# Designing a minibinder against a bacterial DUF1824 family protein

Target, a bacterial DUF1824 family protein: MSDENRKLTDHERRLVRWMLEHGESEAVDFLPQLDLAEVTAWRCYCGCASINFQIRGKPAAPPGVHPIADFVFGHEETLSGIFVFENDGILSGLEVYGLAGDAPKSLPEPEALRPF

Starting binder: QPRRKRKLTFTLEEDPDGSLYLYGTLETEKGSLTIVMDANGDPIEVIATEELVPYAEILIAMMKPVLPRLLQQKAEQ

This is the structural model for those sequences.
């Protein structure tokens, strides 16, 4: 339900802002939506740190996953990936996934991100 | 904002027999990489320009979380 949404934490907001500022050329166009974003109650099955957004004043994003900023972090057995995605012009979520192992259960600092 | 231009595209396709496949495509100025992934999350085809072959493992890993998201969205339509 919509009243179950939460605010982004300071860590989440800083991370996603950094990613939008350093992603594909179009990613900066989504910064105004980040200011209106809430985190939905959705949880990934694996218990990882991935989150979905709902943007105040906009409908739910239609089906689809279009990454606009993607990076890697970690090393060797902790090597992981992360991306911000949109669909149909609506900022939709942040996905973290494992490259060498399980998907991370916590979000990285922006300083740890590298391009792939 | 000097970013290398590239395009990631994910498309869920249905064969005539109802089988679902996720196509992931990375396009760059050096070429392209396409991964076809079945509904179980297994890559069944890799088509790549030589320079993009090293990116196949990361694209496969990226597609794995995308697949259940798209399957769930399709089932909810």
């Amino acid at each position: 339900m919509s009243d179950e949404n939460r605010k982004l934490t300071d860590h989440e907001r800083r991370l996603v802002r950094w990613m939008l500022e350093h992603g594909e050329s179009e990613a900066v166009d989504f910064l105004p939506q980040l200011d209106l974003a809430e985190v939905t109650a959705w949880r990934c099955y694996c218990g990882c740190a991935s989150i979905n957004f709902q943007i105040r004043g906009k409908p739910a994003a239609p089906p689809g996953v279009h990454p606009i900023a993607d990076f890697v972090f970690g090393h060797e057995e902790t090597l992981s990936g992360i991306f911000v995605f949109e669909n149909d012009g609506i900022l939709s979520g942040l996905e973290v996934y494992g490259l060498a192992g399980d998907a991370p259960k916590s979000l990285p600092e922006p300083e740890a991100l590298r391009p792939f | 904002q000097p970013r290398r231009k590239r395009k990631l595209t994910f498309t869920l396709e249905e064969d005539p027999d109802g089988s679902l496949y996720l196509y992931g495509t990375l396009e760059t100025e050096k070429g392209s990489l396409t991964i076809v992934m079945d509904a179980n999350g297994d890559p069944i085809e890799v088509i790549a320009t030589e320079e993009l072959v090293p990116y196949a493992e990361i694209l496969i890993a990226m597609m794995k979380p995308v697949l259940p998201r798209l399957l769930q969205q399709k089932a909810e339509q």

Nothing here was measured; all structures and outcomes are computed predictions.

1. The first edit was Q73H, in the binder's helix, where Q73 lay against target P63 and hydrogen-bonded to the backbone of target G64. The binder with Q73H was predicted to roughly match the starting binder, which remained the working design. Histidine kept the P63 contact without the hydrogen bond, and binder F10 picked up target V65. The bond probably contributed little.

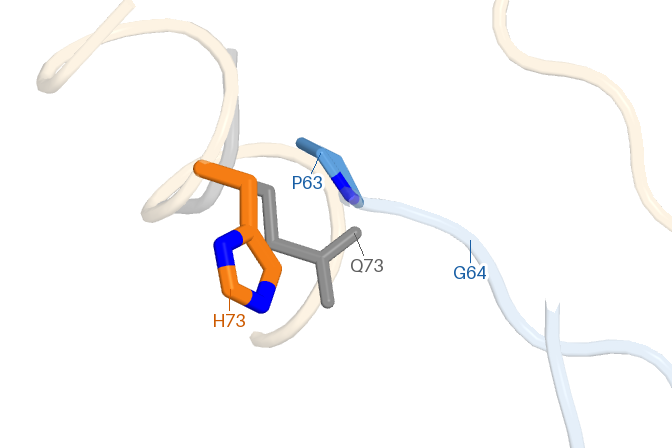
Q73H beside target P63 and G64, with the old side chain in gray, the new one in orange and target residues in blue. The close-ups each come from a single predicted structure, whose polar contacts are dashed; the text goes by what most predictions agree on, which may be fewer bonds.

2. R3F changed a binder loop residue that touched target H22 and G23 and hydrogen-bonded to the G23 backbone. The edit appeared to have little effect on predicted binding and was set aside. Phenylalanine found no lasting partner, so the arginine's contacts seemed dispensable, as those of a flexible chain end often are.

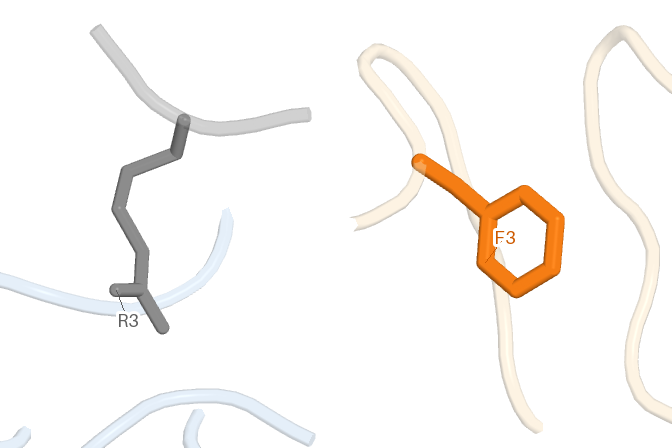
R3F, with the old binder laid onto the new pose and no target residue near enough to draw.

3. Y55W/L70G/Q77N altered binder residues that rested on target F116, G64 and P63, respectively. The edits left the binder far weaker in the prediction and were dropped. W55 still met F116, but G70 and N77 made no steady contact. Binder R3 also stopped packing against target G23, and binder Q73 lost its bond to target G64. Glycine may have loosened the helix, although no single edit could be blamed.

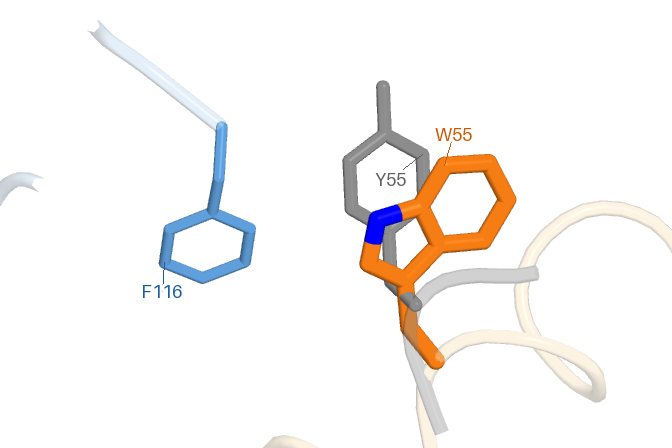
Y55W beside target F116.

4. R69I replaced a helix arginine that lay against target W42, V65 and F85, hydrogen-bonded to target N52 and formed a salt bridge with target E95. With R69I installed, the binder was expected to prove far inferior, so arginine stayed. Isoleucine reached only V65, and binder R6 lost target F116. This site probably suited arginine because its long stem could cover hydrophobic residues while its charged tip met polar ones.

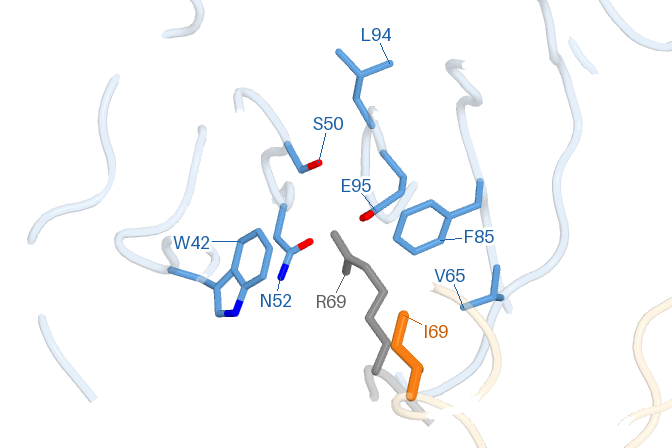
R69I among target W42, N52, V65, F85 and E95.

5. L8F lay in the binder's first strand, where leucine touched target P67. The modelled complex held together more tightly than that of the working design, and L8F was carried forward. Phenylalanine spanned target P67 and D70. Binder R6 gained a backbone hydrogen bond to target E24 and binder F10 reached target V65, while binder M62 and V66 lost target F116 and F83, respectively. Aromatic rings stack well against proline, which may explain the gain.

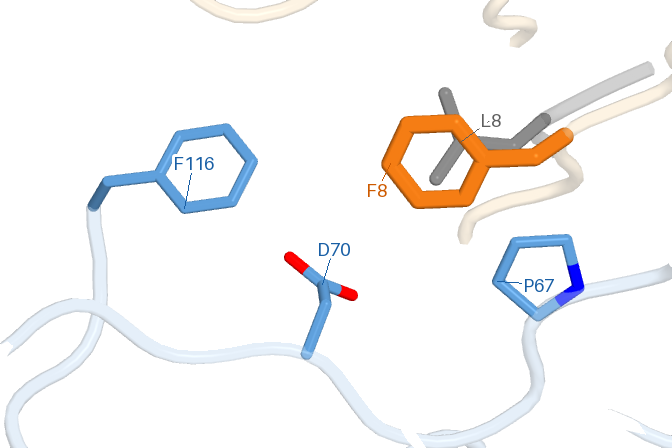
L8F with target P67, D70 and F116.

6. P2K changed a binder loop residue with no steady target partner. The binder bearing P2K was predicted to stick about as well as the working design, which stayed unchanged. Lysine found no partner either. Binder R3 lost target S25, and binder R4 lost its hydrogen bond and salt bridge to target D70, again suggesting that contacts near the chain end mattered little.

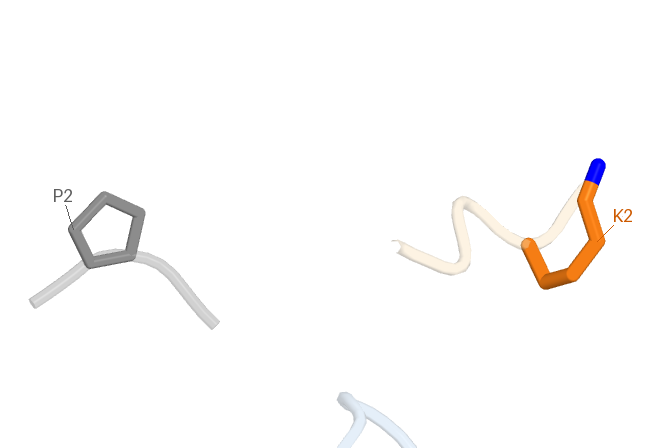
P2K, with the old binder superimposed on the new pose and no target residue close enough to show.

7. V66A/R69I/L70Y changed a stretch of the binder's helix. V66 had touched target V65, L70 had touched target G64, and R69 had engaged target W42, N52, V65, F85 and E95. The binder with these edits was predicted to underperform the working design by a wide margin and was discarded. A66 kept its contact, I69 met target P63 and V65, and Y70 lay on target G64 and V65, hydrogen-bonding to the latter's backbone. Binder F8 added a backbone bond to target H66. Since R69I alone had been very costly, the new contacts probably could not make up for the missing arginine.

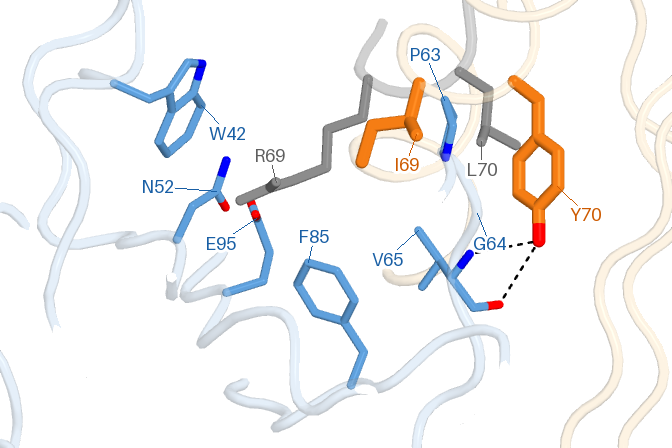
R69I and L70Y with target W42, N52, P63, G64, V65, F85 and E95.

8. P2K/I44K/Q73A came next. Binder P2 and I44, the latter in the fourth strand, had no steady target contacts, whereas Q73 touched target P63 and bonded to the backbone of target G64. Together the edits appeared to improve predicted binding, and all entered the working design. Neither lysine engaged the target, A73 kept only P63, and binder R3 and R4 lost the same contacts as in variant 6. The contacts did not explain the gain. P2K alone had been neutral, and any effect of K44's charge could not be separated from alanine's preference for helices.

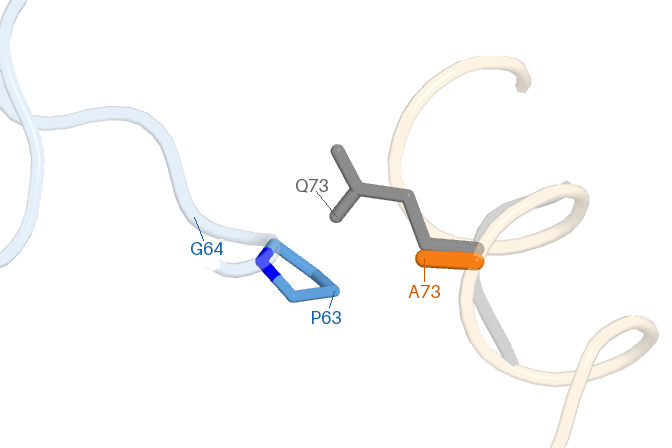
Q73A beside target P63 and G64.

9. I58L exchanged isomers at a helix position that rested on target L99 and F116. The edit left the binder stronger in the prediction and was kept. Leucine touched the same residues, while binder R6 lost target F116. The benefit may have come from shape: leucine branches farther from the backbone than isoleucine, which suits a helix and could ease its fit on this hydrophobic patch.

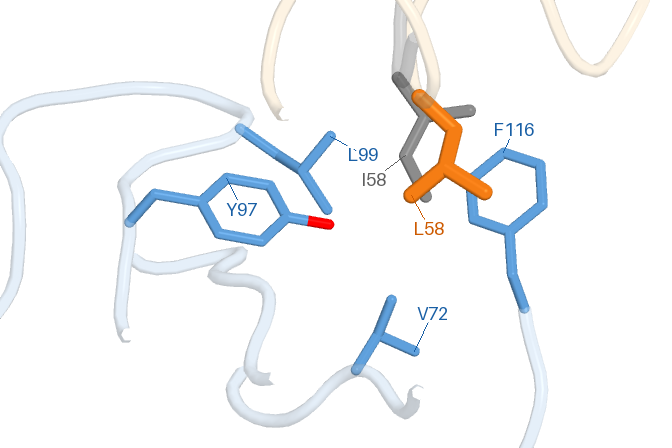
I58L among target V72, Y97, L99 and F116.

10. L58Y put a ring in place of that leucine, against target L99 and F116. With L58Y installed, the binder was expected to prove about equivalent, and leucine stayed. Tyrosine kept those contacts, reached target V72 and hydrogen-bonded to target D70. Binder M62 shifted from target P67 to D70, and binder R69 regained target V65. The site evidently had room, but the cost of stripping water from polar groups may have offset the new bond.

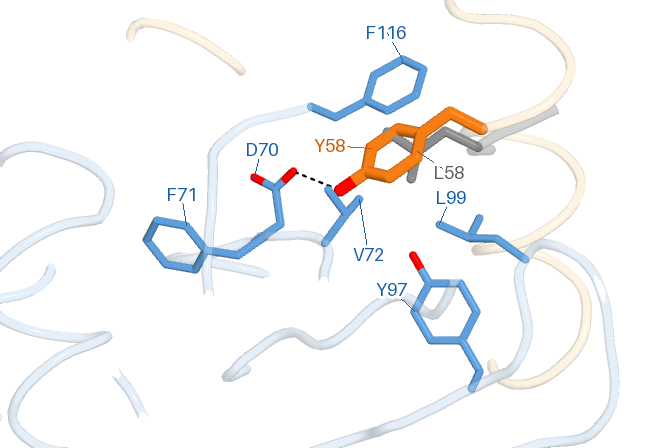
L58Y with target D70, V72, Y97, L99 and F116.

11. K5H changed a binder loop residue that made a backbone hydrogen bond to target E24. The computed complex was about as tight as that of the working design, and the edit was not adopted. Histidine made the same bond, which presumably depended little on the side chain.

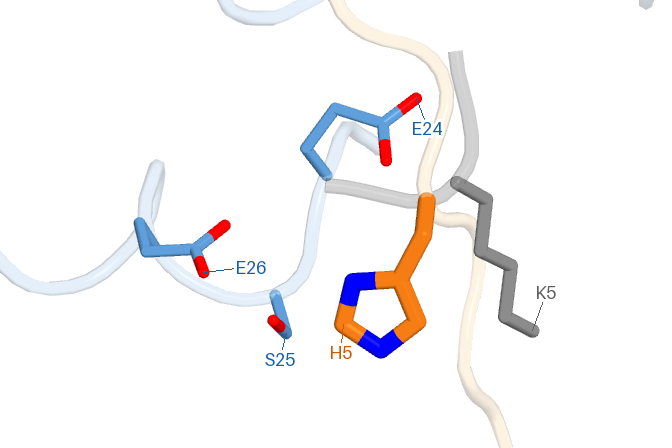
K5H near target E24, S25 and E26.

12. E57L/L58I/K64R lay in the binder's helix, where E57 grazed target L99, L58 rested on target L99 and F116, and K64 had no steady partner. The binder bearing these edits was predicted to stick worse than the working design and was dropped. L57 and R64 did not engage the target, and I58 kept leucine's partners. Binder R6 gained a salt bridge to target E24, and binder L70 touched target G64. Undoing the gain of variant 9 was a likely cause, though the other edits may have contributed.

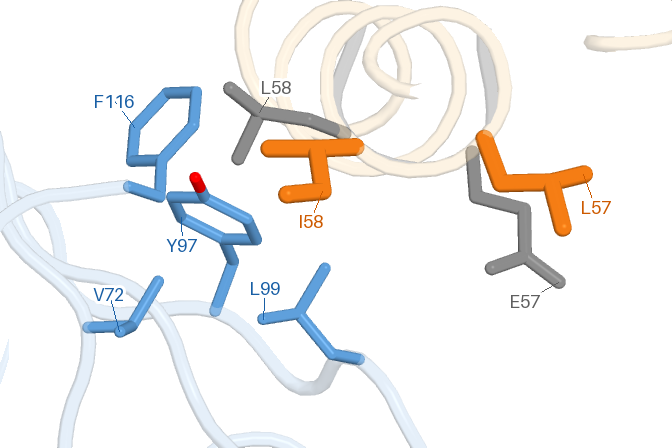
L58I and E57L with target V72, Y97, L99 and F116.

13. P65W replaced a helix proline that sat against target E95 and Y97. The binder with P65W was predicted to fall far short of the working design, so proline stayed. Tryptophan kept those partners and added target C46 and A103. Binder R6 gained packing and a salt bridge with target E24, while binder F10 lost target V65. The bulky, rigid ring may have disturbed how the binder was seated, despite the added contacts.

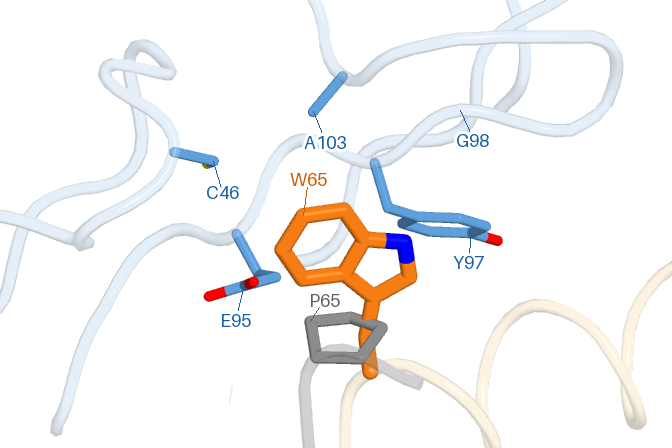
P65W among target C46, E95, Y97, G98 and A103.

14. Y55F removed the hydroxyl from a helix tyrosine that leaned on target F116. The edit appeared to leave predicted binding essentially unchanged and was not kept. Phenylalanine made the same contact, suggesting that the ring was sufficient for it.

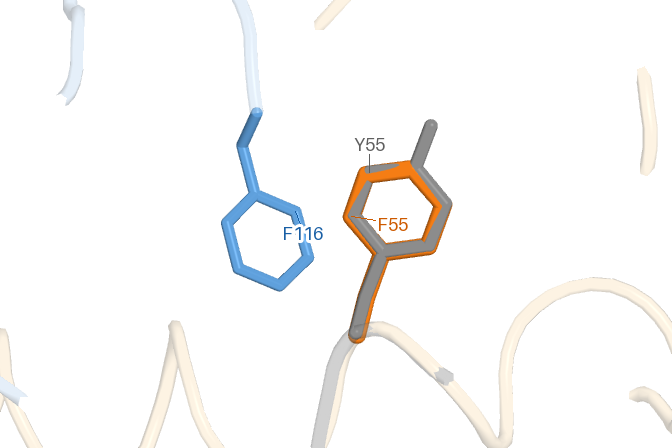
Y55F beside target F116.

15. R4Y/F10L/R69D spanned the binder's loop, strand and helix. R4 had touched target E24 and E26 and formed salt bridges with target E26 and E86, while F10 had covered target V65 and P67. R69 had lain against target W42 and F85 and bonded to target N52 and E95. The edits left the binder far weaker in the prediction and were discarded. It could not be placed reliably on the target, so no new contacts could be read. Aspartate near target E95 would plausibly be repelled, but the lost loop charge and strand ring could also have mattered.

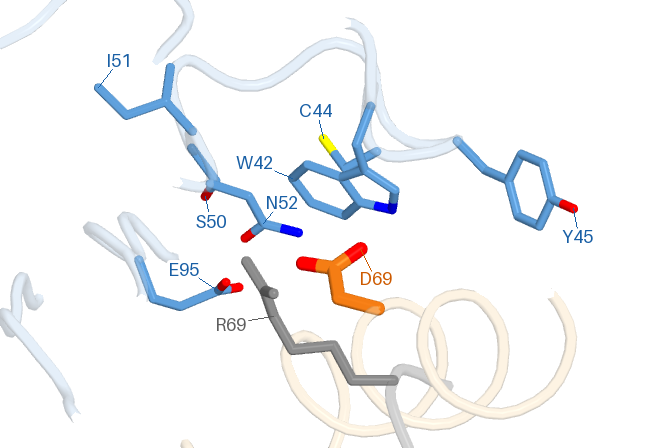
R69D with target W42, S50, N52 and E95 among the residues shown.

16. K5R returned to the binder loop residue with a backbone bond to target E24. With K5R installed, the binder was expected to be about as good as before, and lysine stayed. The bond persisted with arginine, as it had with histidine, supporting the idea that this position acted through its main chain.

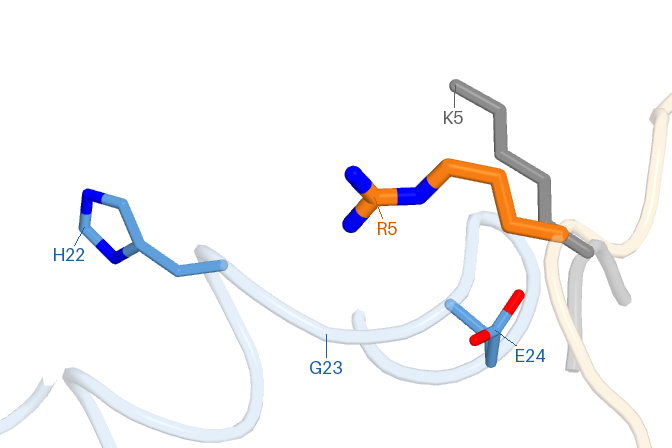
K5R near target H22, G23 and E24.

17. A61N changed a helix alanine that sat against target Y97 and L99. The modelled complex held about as tightly as that of the working design, which kept alanine. Asparagine touched the same residues without adding a hydrogen bond to the target, so its amide seemed to be accommodated but unused.

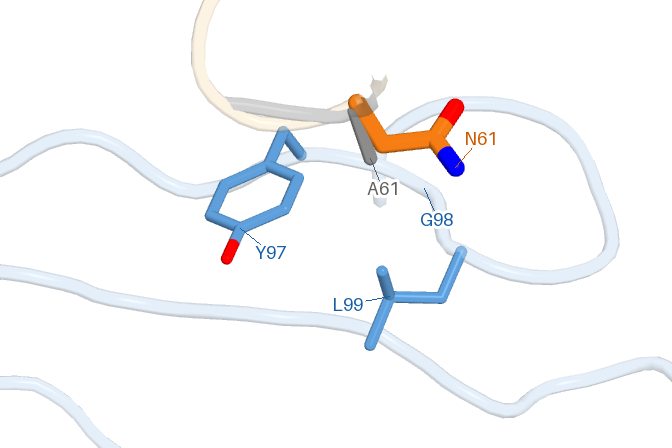
A61N beside target Y97, G98 and L99.

18. F8Y added a hydroxyl to the binder ring that covered target P67 and D70. The binder bearing F8Y was predicted to stick about as well as the working design, and phenylalanine stayed. Tyrosine kept the packing and hydrogen-bonded to D70, while binder L70 touched target G64. The ring was probably what mattered; as at binder position 58, a hydroxyl bond to D70 brought no clear gain.

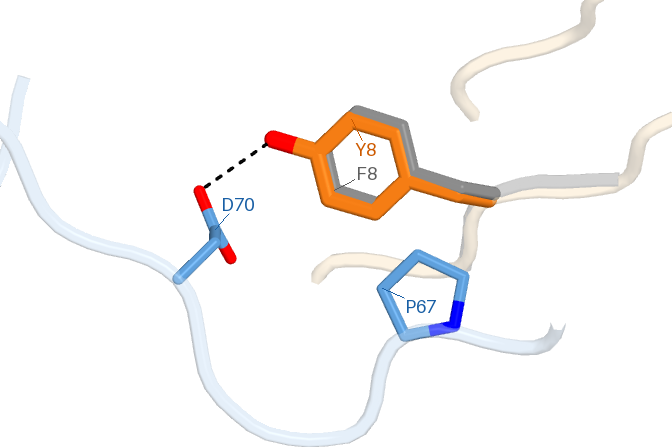
F8Y beside target P67 and D70.

19. P65R revisited the binder proline that lay against target E95 and Y97. The binder with P65R was predicted to roughly match the working design, and the edit was not adopted. Arginine kept those contacts and added a salt bridge to E95. Binder L70 gained target G64, while binder A61 lost target L99. Unlike tryptophan, arginine could probably bend to fit, though its charge may have added little where binder R69 already paired with E95.

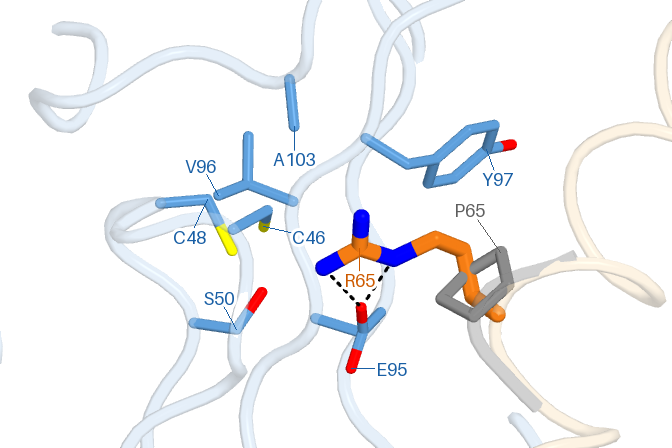
P65R among target C46, C48, S50, E95, Y97 and A103.

The best design overall was variant 9, which carried P2K/L8F/I44K/I58L/Q73A. It was predicted to bind far better than the starting binder, and its interface was modelled with confidence.

Final binder: QKRRKRKFTFTLEEDPDGSLYLYGTLETEKGSLTIVMDANGDPKEVIATEELVPYAELLIAMMKPVLPRLLQAKAEQ

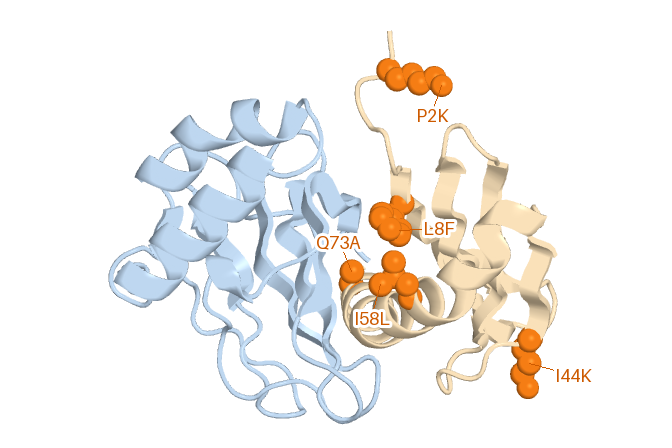
The whole final complex, with the target in pale blue, the binder in pale orange and the side chains that differ from the start as orange spheres.

Taken together, the predictions favored a helix laid across the target's strands, with arginine at binder position 69 lying against target W42 and F85 and bonding to target N52 and E95. They also favored an aromatic ring at binder position 8, over target P67 and D70, and leucine or tyrosine rather than isoleucine at binder position 58, against target L99 and F116. Binder F10, M62 and V66 extended the hydrophobic surface over target V65, P67, F83 and Y97, although none was edited alone.

Other binder positions were more permissive. Tyrosine or phenylalanine served at 55, alanine or asparagine at 61, and proline or arginine at 65, while position 73 needed no hydrogen bond. The binder's basic N-terminal loop met target E24, E26, D70 and E86 through residues 4 to 6, and it tolerated the single edits tried at positions 2, 3 and 5.

The predictions argued against isoleucine at binder position 69 and tryptophan at 65. Aspartate at 69 and glycine at 70 were also suspect, though seen only alongside other edits. Extra polar bonds to target D70 or E95 brought no clear benefit, so the favored approach was to preserve the arginine and refine the shape of the hydrophobic contacts.